# Mutational analysis of an antibody Fv designed against adenosylmethionine decarboxylase

The target is an archaeal adenosylmethionine decarboxylase.

Target sequence: MNGQHFILDAVCGTEERAKLDDEKLMQKVLSELPDVIKMNKLAAPFIVRGAEHNPGLTGVAIIETSNIVLHTFTETGKFSLDIFSVRQIDEEKVLEYMREKFNFKILRRNMFERL

Starting Fv, numbered sequentially along each chain (VH and VL): VH: EVQLQESGPSLVKPSQTLSLTCSVTGDFITLDLESWIRKFPGNKLEYMGYILDEETINYHPSLKSRISITRDTSKNQYYLQLNSVTTEDTATYYCARDFLEYWGQGTSVTVSS VL: DIVLTQSPATLSVTPGDSVSLSCRASQSVFKELHWYQQKSHESPRLLIKYTSKLLSGIPSRFSGSGSGTDFTLSINSVETEDFGMYFCQQDDSESSTFGGGTKLEIK

Folding the sequences together gives this model.
């Protein structure tokens, strides 16, 4: 079994920045991404709003032997996506999905072998 | 309508510092990513770097030791500073925003003694 | 550095011809490849984002295709306003780069 960890750091365009603070959108993303990577959810996504001095959202999808974390930074327009899976991650499909939800510039992306 | 306008000297001597201003009208710059691009004689384009805010700035590796990109939100302006110029820095300089969707007119800079 | 190689360097055509411009990357850039047009005495104009997404206001005779390392800009039935320079750009990392350009000129 060859697991992977996908990391995506990005900055959103001007018109998209309100989306980074949208709890309903984060709920949708974290509910749909498990299907994109072909993994079963174990619970509804858990989303927490950041403190006033660090505004943004953090959401976690808890999936079978895996997880997805999305963190948004509303003041700088950035987000960080982490996907750990015990299976291979289809990076192109993840990026295509994220492009459907956000307009962004990739700052960094990495794929690491795990397990 | 958002407009970008580059301004600065058209002639700079070698070893001096090139300083350019990008003035933005029609929108505030606080939530935008701004880039600097230059076009050399012979039509070669180079992405010089970008600024999102004071904590998020990126430079082309070949320029990193001599470039500075800054902004002044109260003046709605971005600035490019390029130190120790040579004749190889002769180019048309552009500012651009929204992931290069909107461009200024460009300003021609010649580096010559 | 990711090098983008555009070919041909110059393409001479008659209005009405259909053409394809090539951009090849030295390593995979997935679909993070954009196309620009620059006419004489004008600033560059973004035509296509992310390989194939046509910008609003760009004529439908323009299209893009490819992935990974090989990308194509197609112009179906070239019009006189289409002559000029065409550049590709990869944006798959913070260190973005442009291709050397293709000049589209009237035969």
């Amino acid at each position: 079994m060859n697991g992977q960890h996908f990391i995506l750091d990005a900055v959103c365009g001007t018109e998209e920045r309100a989306k980074l603070d949208d709890e309903k959108l984060m709920q949708k993303v974290l509910s749909e991404l498990p299907d994109v990577i072909k993994m079963n959810k174990l619970a509804a996504p858990f989303i927490v709003r950041g403190a006033e001095h660090n505004p943004g959202l953090t959401g976690v999808a808890i999936i079978e032997t895996s997880n997805i974390v999305l963190h948004t930074f509303t003041e700088t327009g950035k987000f960080s996506l982490d996907i750990f899976s015990v299976r291979q991650i289809d990076e192109e499909k993840v990026l295509e999905y994220m492009r459907e939800k956000f307009n962004f510039k990739i700052l960094r992306r990495n794929m690491f072998e795990r397990l | 309508e958002v407009q970008l306008q580059e301004s600065g000297p058209s002639l700079v001597k070698p070893s001096q510092t090139l300083s350019l201003t990008c003035s933005v009208t029609g929108d505030f710059i606080t939530l935008d990513l701004e880039s600097w691009i230059r076009k050399f004689p012979g039509n070669k384009l180079e992405y010089m770097g970008y600024i999102l805010d004071e904590e998020t700035i990126n430079y082309h590796p070949s320029l990193k030791s001599r470039i500075s990109i800054t902004r002044d939100t109260s003046k709605n302006q971005y600035y490019l500073q390029l130190n120790s110029v040579t004749t190889e820095d002769t180019a048309t300089y552009y500012c651009a925003r929204d992931f290069l969707e909107y461009w200024g007119q460009g300003t021609s800079v010649t580096v010559s003694s | 550095d990711i090098v983008l190689t555009q070919s041909p360097a110059t393409l001479s055509v008659t209005p009405g011809d259909s053409v394809s411009l090539s951009c090849r990357a030295s390593q995979s850039v997935f679909k993070e490849l954009h196309w620009y047009q620059q006419k004489s005495h004008e600033s560059p104009r973004l035509l296509i984002k992310y390989t194939s997404k046509l910008l609003s206001g760009i004529p439908s005779r323009f299209s893009g295709s490819g992935s990974g390392t090989d990308f194509t800009l197609s112009i179906n039935s070239v019009e006189t306003e289409d002559f000029g320079m065409y550049f590709c750009q990869q944006d798959d990392s913070e260190s973005s780069t442009f291709g050397g350009g293709t000049k589209l000129e009237i035969k």

All structures and binding outcomes described here are computational predictions, and none has been measured experimentally.

## Trial 1. VH T56V and VL F30Y

The VH T56V/VL F30Y variant is predicted to underperform its parent, the starting design, in binding the target. In CDR-H2, VH T56 packs against target K78 and hydrogen bonds to it, whereas valine has no hydroxyl and only grazes the lysine. In CDR-L1, VL Y30 keeps the contacts with target helix residues E91 and L95 but exchanges R109 for E92. The lost hydrogen bond is a plausible cost, although the two effects cannot be separated. The parent is retained.

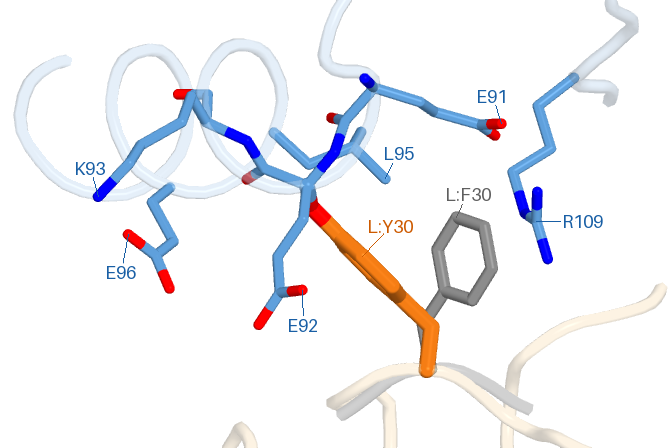
VL F30Y beside target E91, E92, L95 and R109, with the old side chain gray, the new one orange and target residues blue. Each close-up shows one of several predicted models, with close polar atoms joined by dashes; the text goes by what most predictions agree on, which may be fewer bonds.

## Trial 2. VL F30K and VL E94Y

Computationally, the binder carrying VL F30K and VL E94Y binds less favorably than the parent. In the parent, VL F30 rests on target E91, L95 and R109, and VL E94 in CDR-L3 lies against target L107. The variant cannot be placed reliably, so its contacts are unknown. Lysine may be a poor substitute for a ring covering nonpolar surface, even with glutamates nearby. Neither mutation is kept.

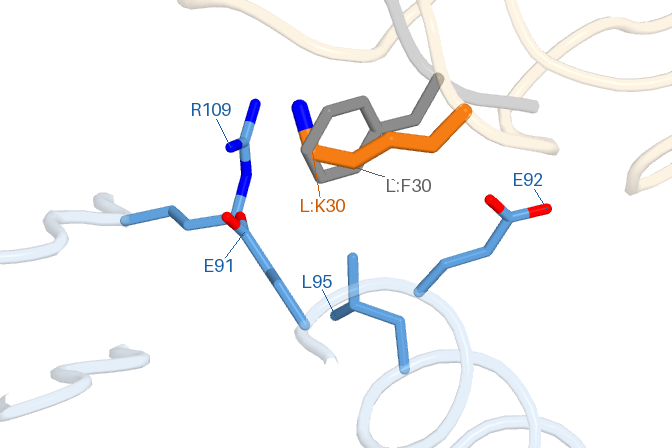
VL F30K with target E91, E92, L95 and R109.

## Trial 3. VL Y50H and VL E94K

When VL Y50H and VL E94K are introduced into the parent, predicted binding improves. In CDR-L2, the smaller VL H50 preserves the packing and hydrogen bond with target R99 but gives up tyrosine's bonds to N103 and the F104 backbone. VL K94 leaves target L107 without finding a stable partner, and VL F30 loses target E91 and R109. These changes are losses and do not explain the gain. The variant becomes the parent.

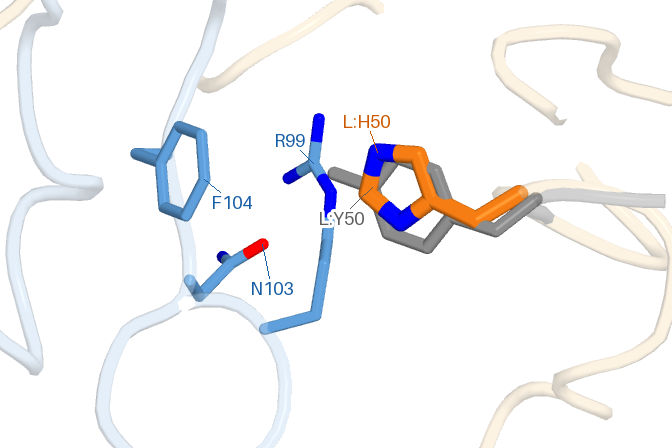
VL Y50H with target R99, N103 and F104.

## Trial 4. VH F99T and VL F30L

In the presence of VH F99T and VL F30L, modelled binding appears diminished. VH F99 in CDR-H3 spans two target segments, V11 to G13 and N103 to K105, while the short, polar threonine only skims C12, G13 and K105. Leucine at VL 30 contacts target E91 and R109 in place of E92 and L95. Reduced packing by CDR-H3 probably contributes, as may a new approach of VL K94 to the like-charged target R108. The parent stands.

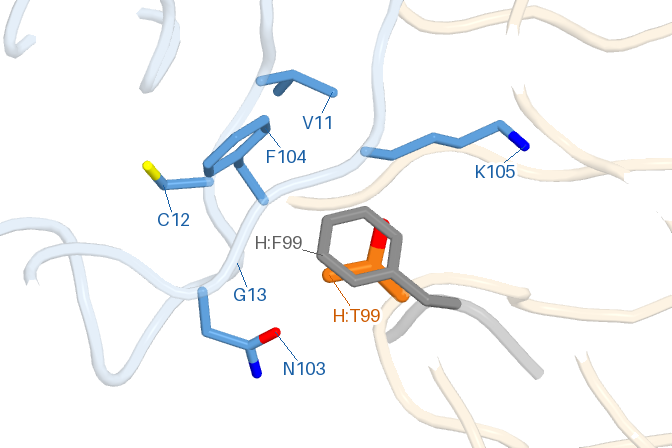
VH F99T with target V11 to G13 and N103 to K105.

## Trial 5. VH Y50V and VL E32Y

The VH Y50V/VL E32Y variant falls far short of the parent in predicted binding. In the parent, VH Y50 in CDR-H2 lies against target K105, while VL E32 in CDR-L1 forms a salt bridge with target R99 and touches I106. No dependable arrangement emerges for the variant. Valine lacks tyrosine's reach and tyrosine lacks glutamate's charge, so either mutation could be responsible. Both are discarded.

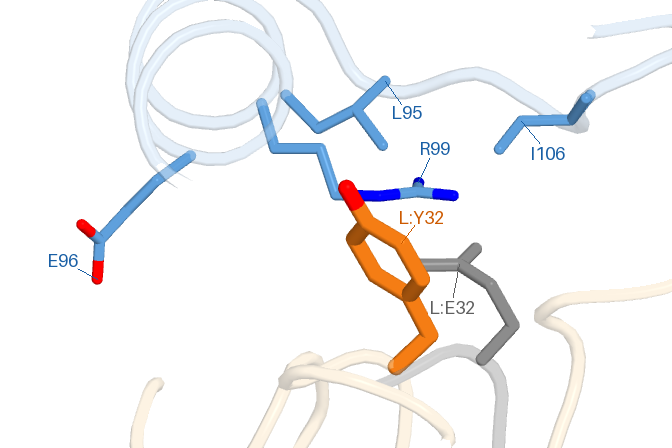
VL E32Y with target L95, E96, R99 and I106.

## Trial 6. VH F99Q and VL H50A

The binder carrying VH F99Q and VL H50A is computed to bind less well than the parent. Of the target residues that phenylalanine covers, VH Q99 retains only F104 and K105. VL A50 loses the hydrogen bond to target R99 and scarcely reaches it. Contacts gained elsewhere, including a salt bridge from VH D53 to target K78, apparently fail to compensate. The parent is unchanged.

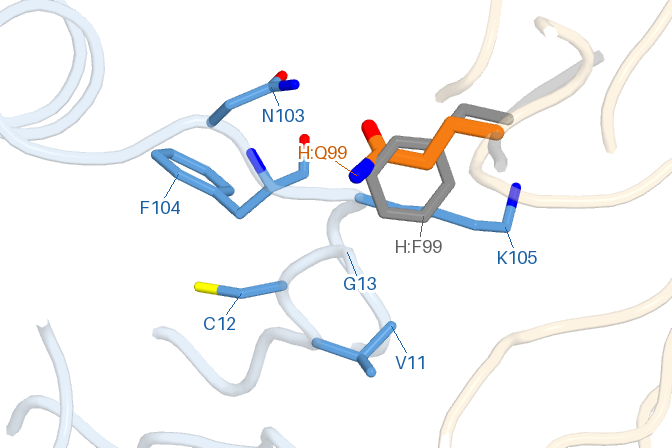
VH F99Q with target V11 to G13 and N103 to K105.

## Trial 7. VH L31F and VL K49N

Introducing VH L31F and VL K49N leaves predicted binding essentially unchanged. In CDR-H1, VH F31 keeps the backbone hydrogen bond to target R17 and adds packing against E75 and T76. The framework mutation at VL 49 removes a marginal contact with target N103. The added packing may be worth little, or the two mutations may offset each other. Neither is carried forward.

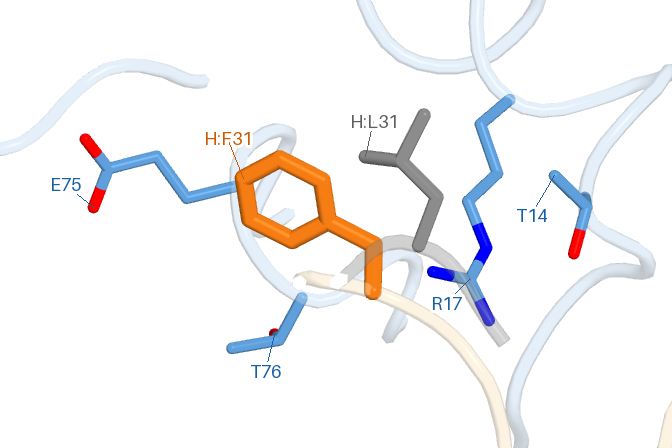
VH L31F with target T14, R17, E75 and T76.

## Trial 8. VH F99L and VL D92L

With VH F99L and VL D92L present, modelled binding appears greatly enhanced. VH L99 releases target V11 and C12 but still covers G13 and N103 to K105. In CDR-L3, VL L92 replaces a salt bridge to target R109 with packing and a backbone hydrogen bond to the same residue. Elsewhere, VH Y50 regains target L107 and VL F30 regains E91, while VL K31 loses its salt bridge to target E96 and VL E32 its contact with I106.

Lysine and arginine have long hydrocarbon stems, and the leucines may suit those of target K105 and R109, although neither mutation can be credited alone. This variant is the new parent.

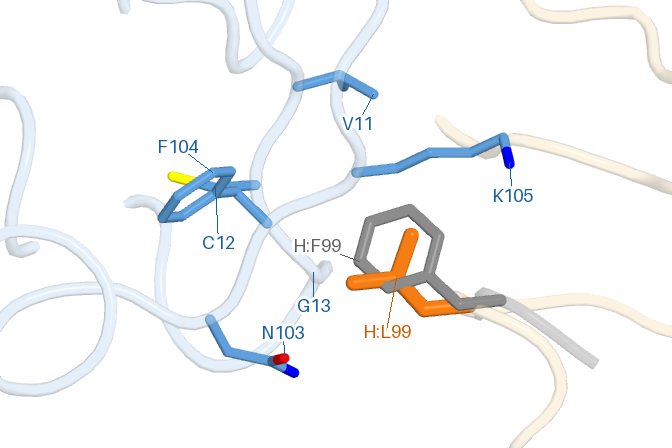
VH F99L with target V11 to G13 and N103 to K105.

## Trial 9. VH L33T and VH Y50H

The VH L33T/VH Y50H variant underperforms the parent in computed binding. Threonine at VH 33 in CDR-H1 contacts target K105, as leucine does. VH H50 also keeps target K105 but loses L107. The salt bridge from VL D91 to target K105 disappears, along with the hydrogen bond from VH D98 to the target T14 backbone. Smaller, more polar side chains may enclose the lysine less effectively. The parent is retained.

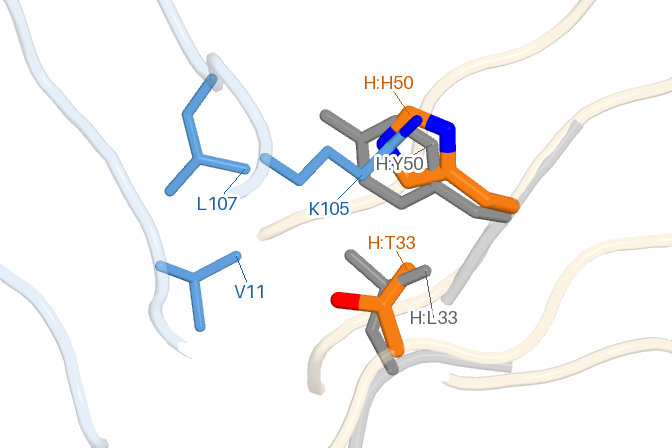
VH L33T and VH Y50H with target V11, K105 and L107.

## Trial 10. VH Y50R and VL K31E

Computationally, the binder carrying VH Y50R and VL K31E binds far less favorably than the parent. The parent sets VH Y50 against target K105 and L107, and VL K31 in CDR-L1 against target E96. The variant's position is too uncertain to assign contacts. In the parent's geometry, however, each mutation would bring like charges together, making repulsion a reasonable explanation. Both are dropped.

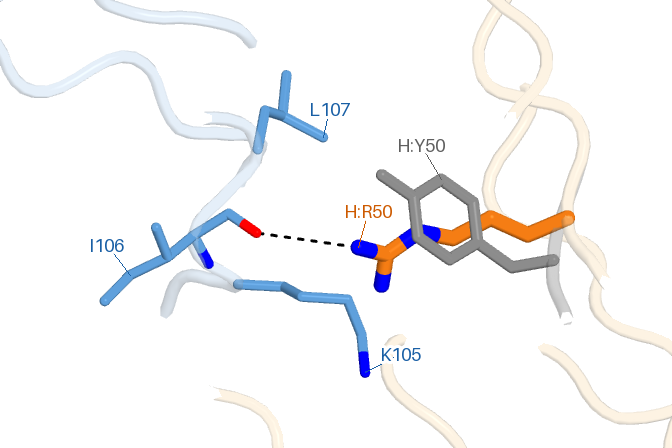
VH Y50R with target K105, I106 and L107.

## Trial 11. VH Y50H and VL F30Q

When VH Y50H and VL F30Q are introduced, predicted binding is greatly weakened. VH H50 only brushes target K105 and L107, where tyrosine packs against both. VL Q30 keeps target E92 but loses E91 and L95. The drop exceeds that of trial 9, which shares VH Y50H, suggesting that the ring at VL 30 matters, though no variant tests this alone. The parent stands.

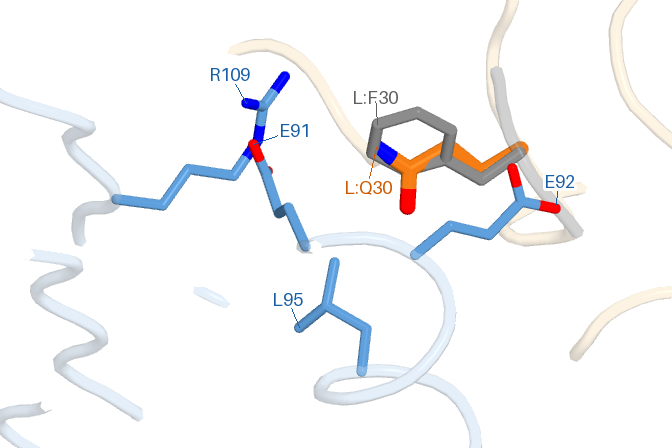
VL F30Q with target E91, E92, L95 and R109.

## Trial 12. VL H50E and VL K53E

In the presence of VL H50E and VL K53E, both in CDR-L2, computed binding appears diminished. VL E50 still lies against target R99 and replaces histidine's hydrogen bond with a salt bridge. VL E53 loses lysine's faint contacts with target R99 and E100. Because VL E32 already pairs with this arginine, further negative charge may add little while being costly to shield from water. Neither mutation is kept.

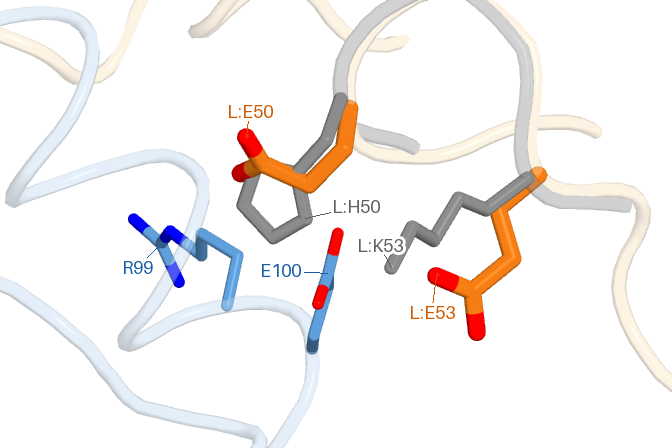
VL H50E and VL K53E with target R99 and E100.

## Trial 13. VH L52Y and VL L92G

The VH L52Y/VL L92G variant is predicted to underperform the parent by a wide margin. In CDR-H2, VH Y52 retains target V11 and K78, adds packing against T76, and hydrogen bonds to R17 and the T76 backbone. VL G92 preserves the backbone bond to target R109 but has no side chain to pack with. In CDR-H3, VH D98 loses its bond to the target T14 backbone and VH L99 loses N103. These losses, perhaps with glycine's flexibility, seem to outweigh the new bonds. The parent is unchanged.

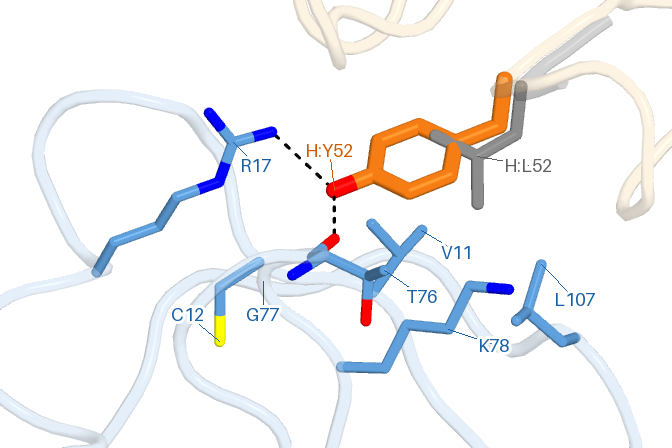
VH L52Y with target V11, R17, T76 and K78.

## Trial 14. VL F30R and VL K53R

The binder carrying VL F30R and VL K53R is computed to bind much less well than the parent. VL R30 forms a salt bridge with target E91 but abandons E92 and L95 and sits near the positively charged R109. VL R53 packs against target R99, which lysine hardly reaches. Lost helix packing and repulsion at VL 30 are the likelier causes. Both mutations are discarded.

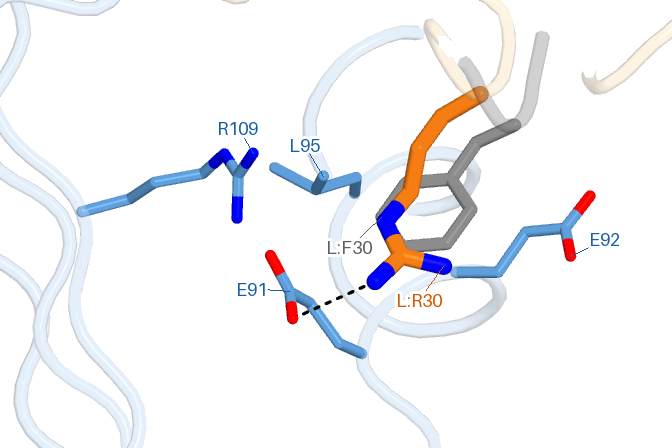
VL F30R with target E91, E92, L95 and R109.

## Trial 15. VH L31G and VH D32V

Introducing VH L31G and VH D32V into CDR-H1 improves predicted binding. VH G31 maintains the hydrogen bond to target R17, which uses the backbone and needs no side chain. VH V32 rests against target T14, as aspartate does. The unchanged contacts do not account for the gain, although valine may be easier to bury than a charged group and glycine may relax the loop. The variant becomes the parent.

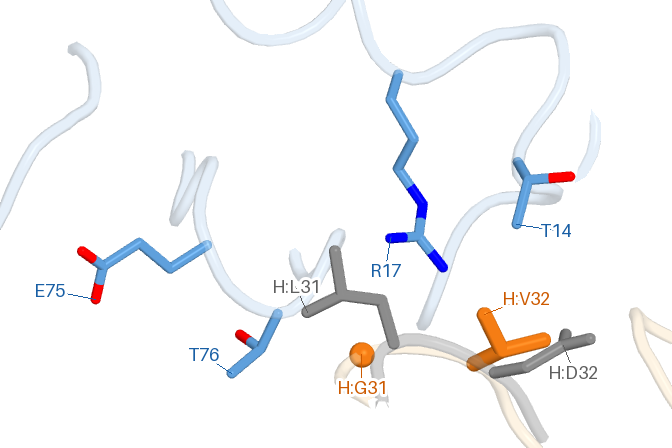
VH L31G and VH D32V with target T14, R17, E75 and T76.

## Trial 16. VH D98N and VL D91L

With VH D98N and VL D91L present, modelled binding appears reduced. In CDR-H3, VH N98 keeps the hydrogen bonds to target T14 and adds contacts with G13 and E15. In CDR-L3, VL L91 forfeits the salt bridge to target K105 and makes only glancing contact with K105 and I106. VH D53 also loses its salt bridge to target K78, and VH E101 nears the like-charged target E15. Poorer charge pairing probably dominates, and the parent is retained.

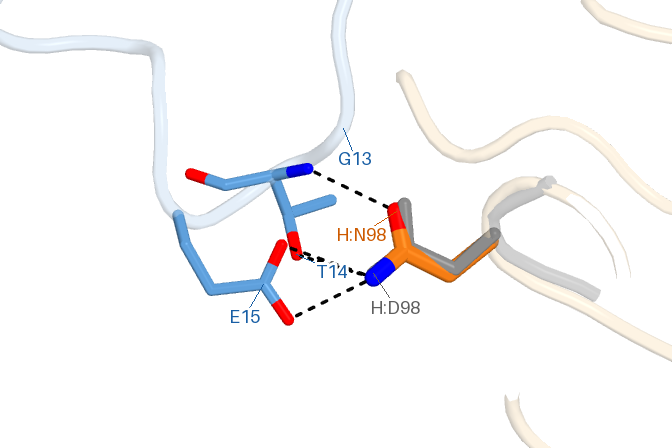
VH D98N with target G13, T14 and E15.

## Trial 17. VH L52R and VH L99I

The VH L52R/VH L99I variant falls far below the parent in predicted binding. VH R52 keeps target V11 and trades K78 for packing and a hydrogen bond at T76, but brings its positive charge close to target R17. VH I99 retains target N103 to K105 and loses G13. Repulsion and the different branching of isoleucine may both contribute. Neither mutation is adopted.

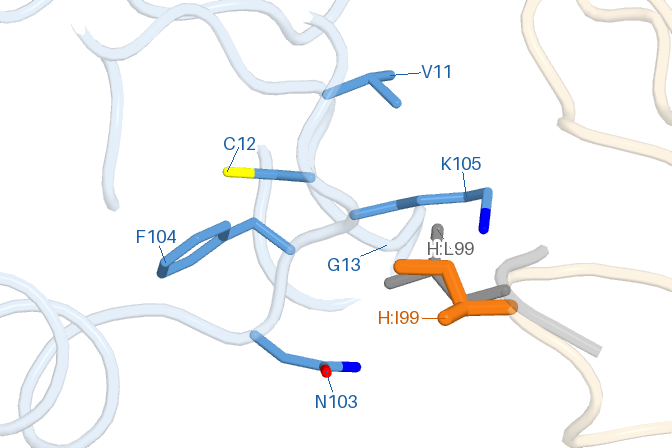
VH L99I with target V11 to G13 and N103 to K105.

## Final design

The best design is the variant from trial 15, which carries VH L31G, D32V and F99L together with VL Y50H, D92L and E94K. It is predicted to bind far better than the starting design, and its interface is modelled with confidence.

Final sequence: VH: EVQLQESGPSLVKPSQTLSLTCSVTGDFITGVLESWIRKFPGNKLEYMGYILDEETINYHPSLKSRISITRDTSKNQYYLQLNSVTTEDTATYYCARDLLEYWGQGTSVTVSS VL: DIVLTQSPATLSVTPGDSVSLSCRASQSVFKELHWYQQKSHESPRLLIKHTSKLLSGIPSRFSGSGSGTDFTLSINSVETEDFGMYFCQQDLSKSSTFGGGTKLEIK

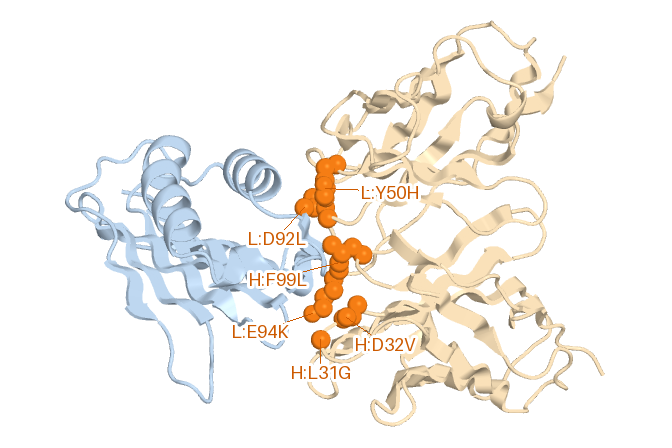
The final complex, with the target pale blue, the binder pale orange and side chains that differ from the start as orange spheres.

## What the predictions favor

Because the mutations come in pairs, preferences at single positions are inferred. Along the target's strands, the predictions favor nonpolar or aromatic packing: VH L33, Y50 and L99 around target K105, VH L52 against target V11 and K78, and VL L92 against target R109. On the target helix bearing E91, E92 and L95, they favor phenylalanine at VL 30, as every variant replacing it fares worse.

Specific polar partners complement this packing. VL D91 pairs with target K105, VL E32 and H50 with target R99, VH D53 and T56 with target K78, and VH D98 with target T14. VH 31 reaches target R17 through its backbone, so glycine suffices there alongside valine at VH 32.

The predictions disfavor arginine at VH 50, VH 52 or VL 30, each near a positive target residue, and added glutamates at VL 31, 50 or 53. They also argue against polar or β-branched residues at VH 99, smaller side chains at VH 50 or VL 92, and removing the charge at VL 32 or VL 91. An extra hydrogen bond or salt bridge is not expected to help when established packing or charge pairing is lost alongside it.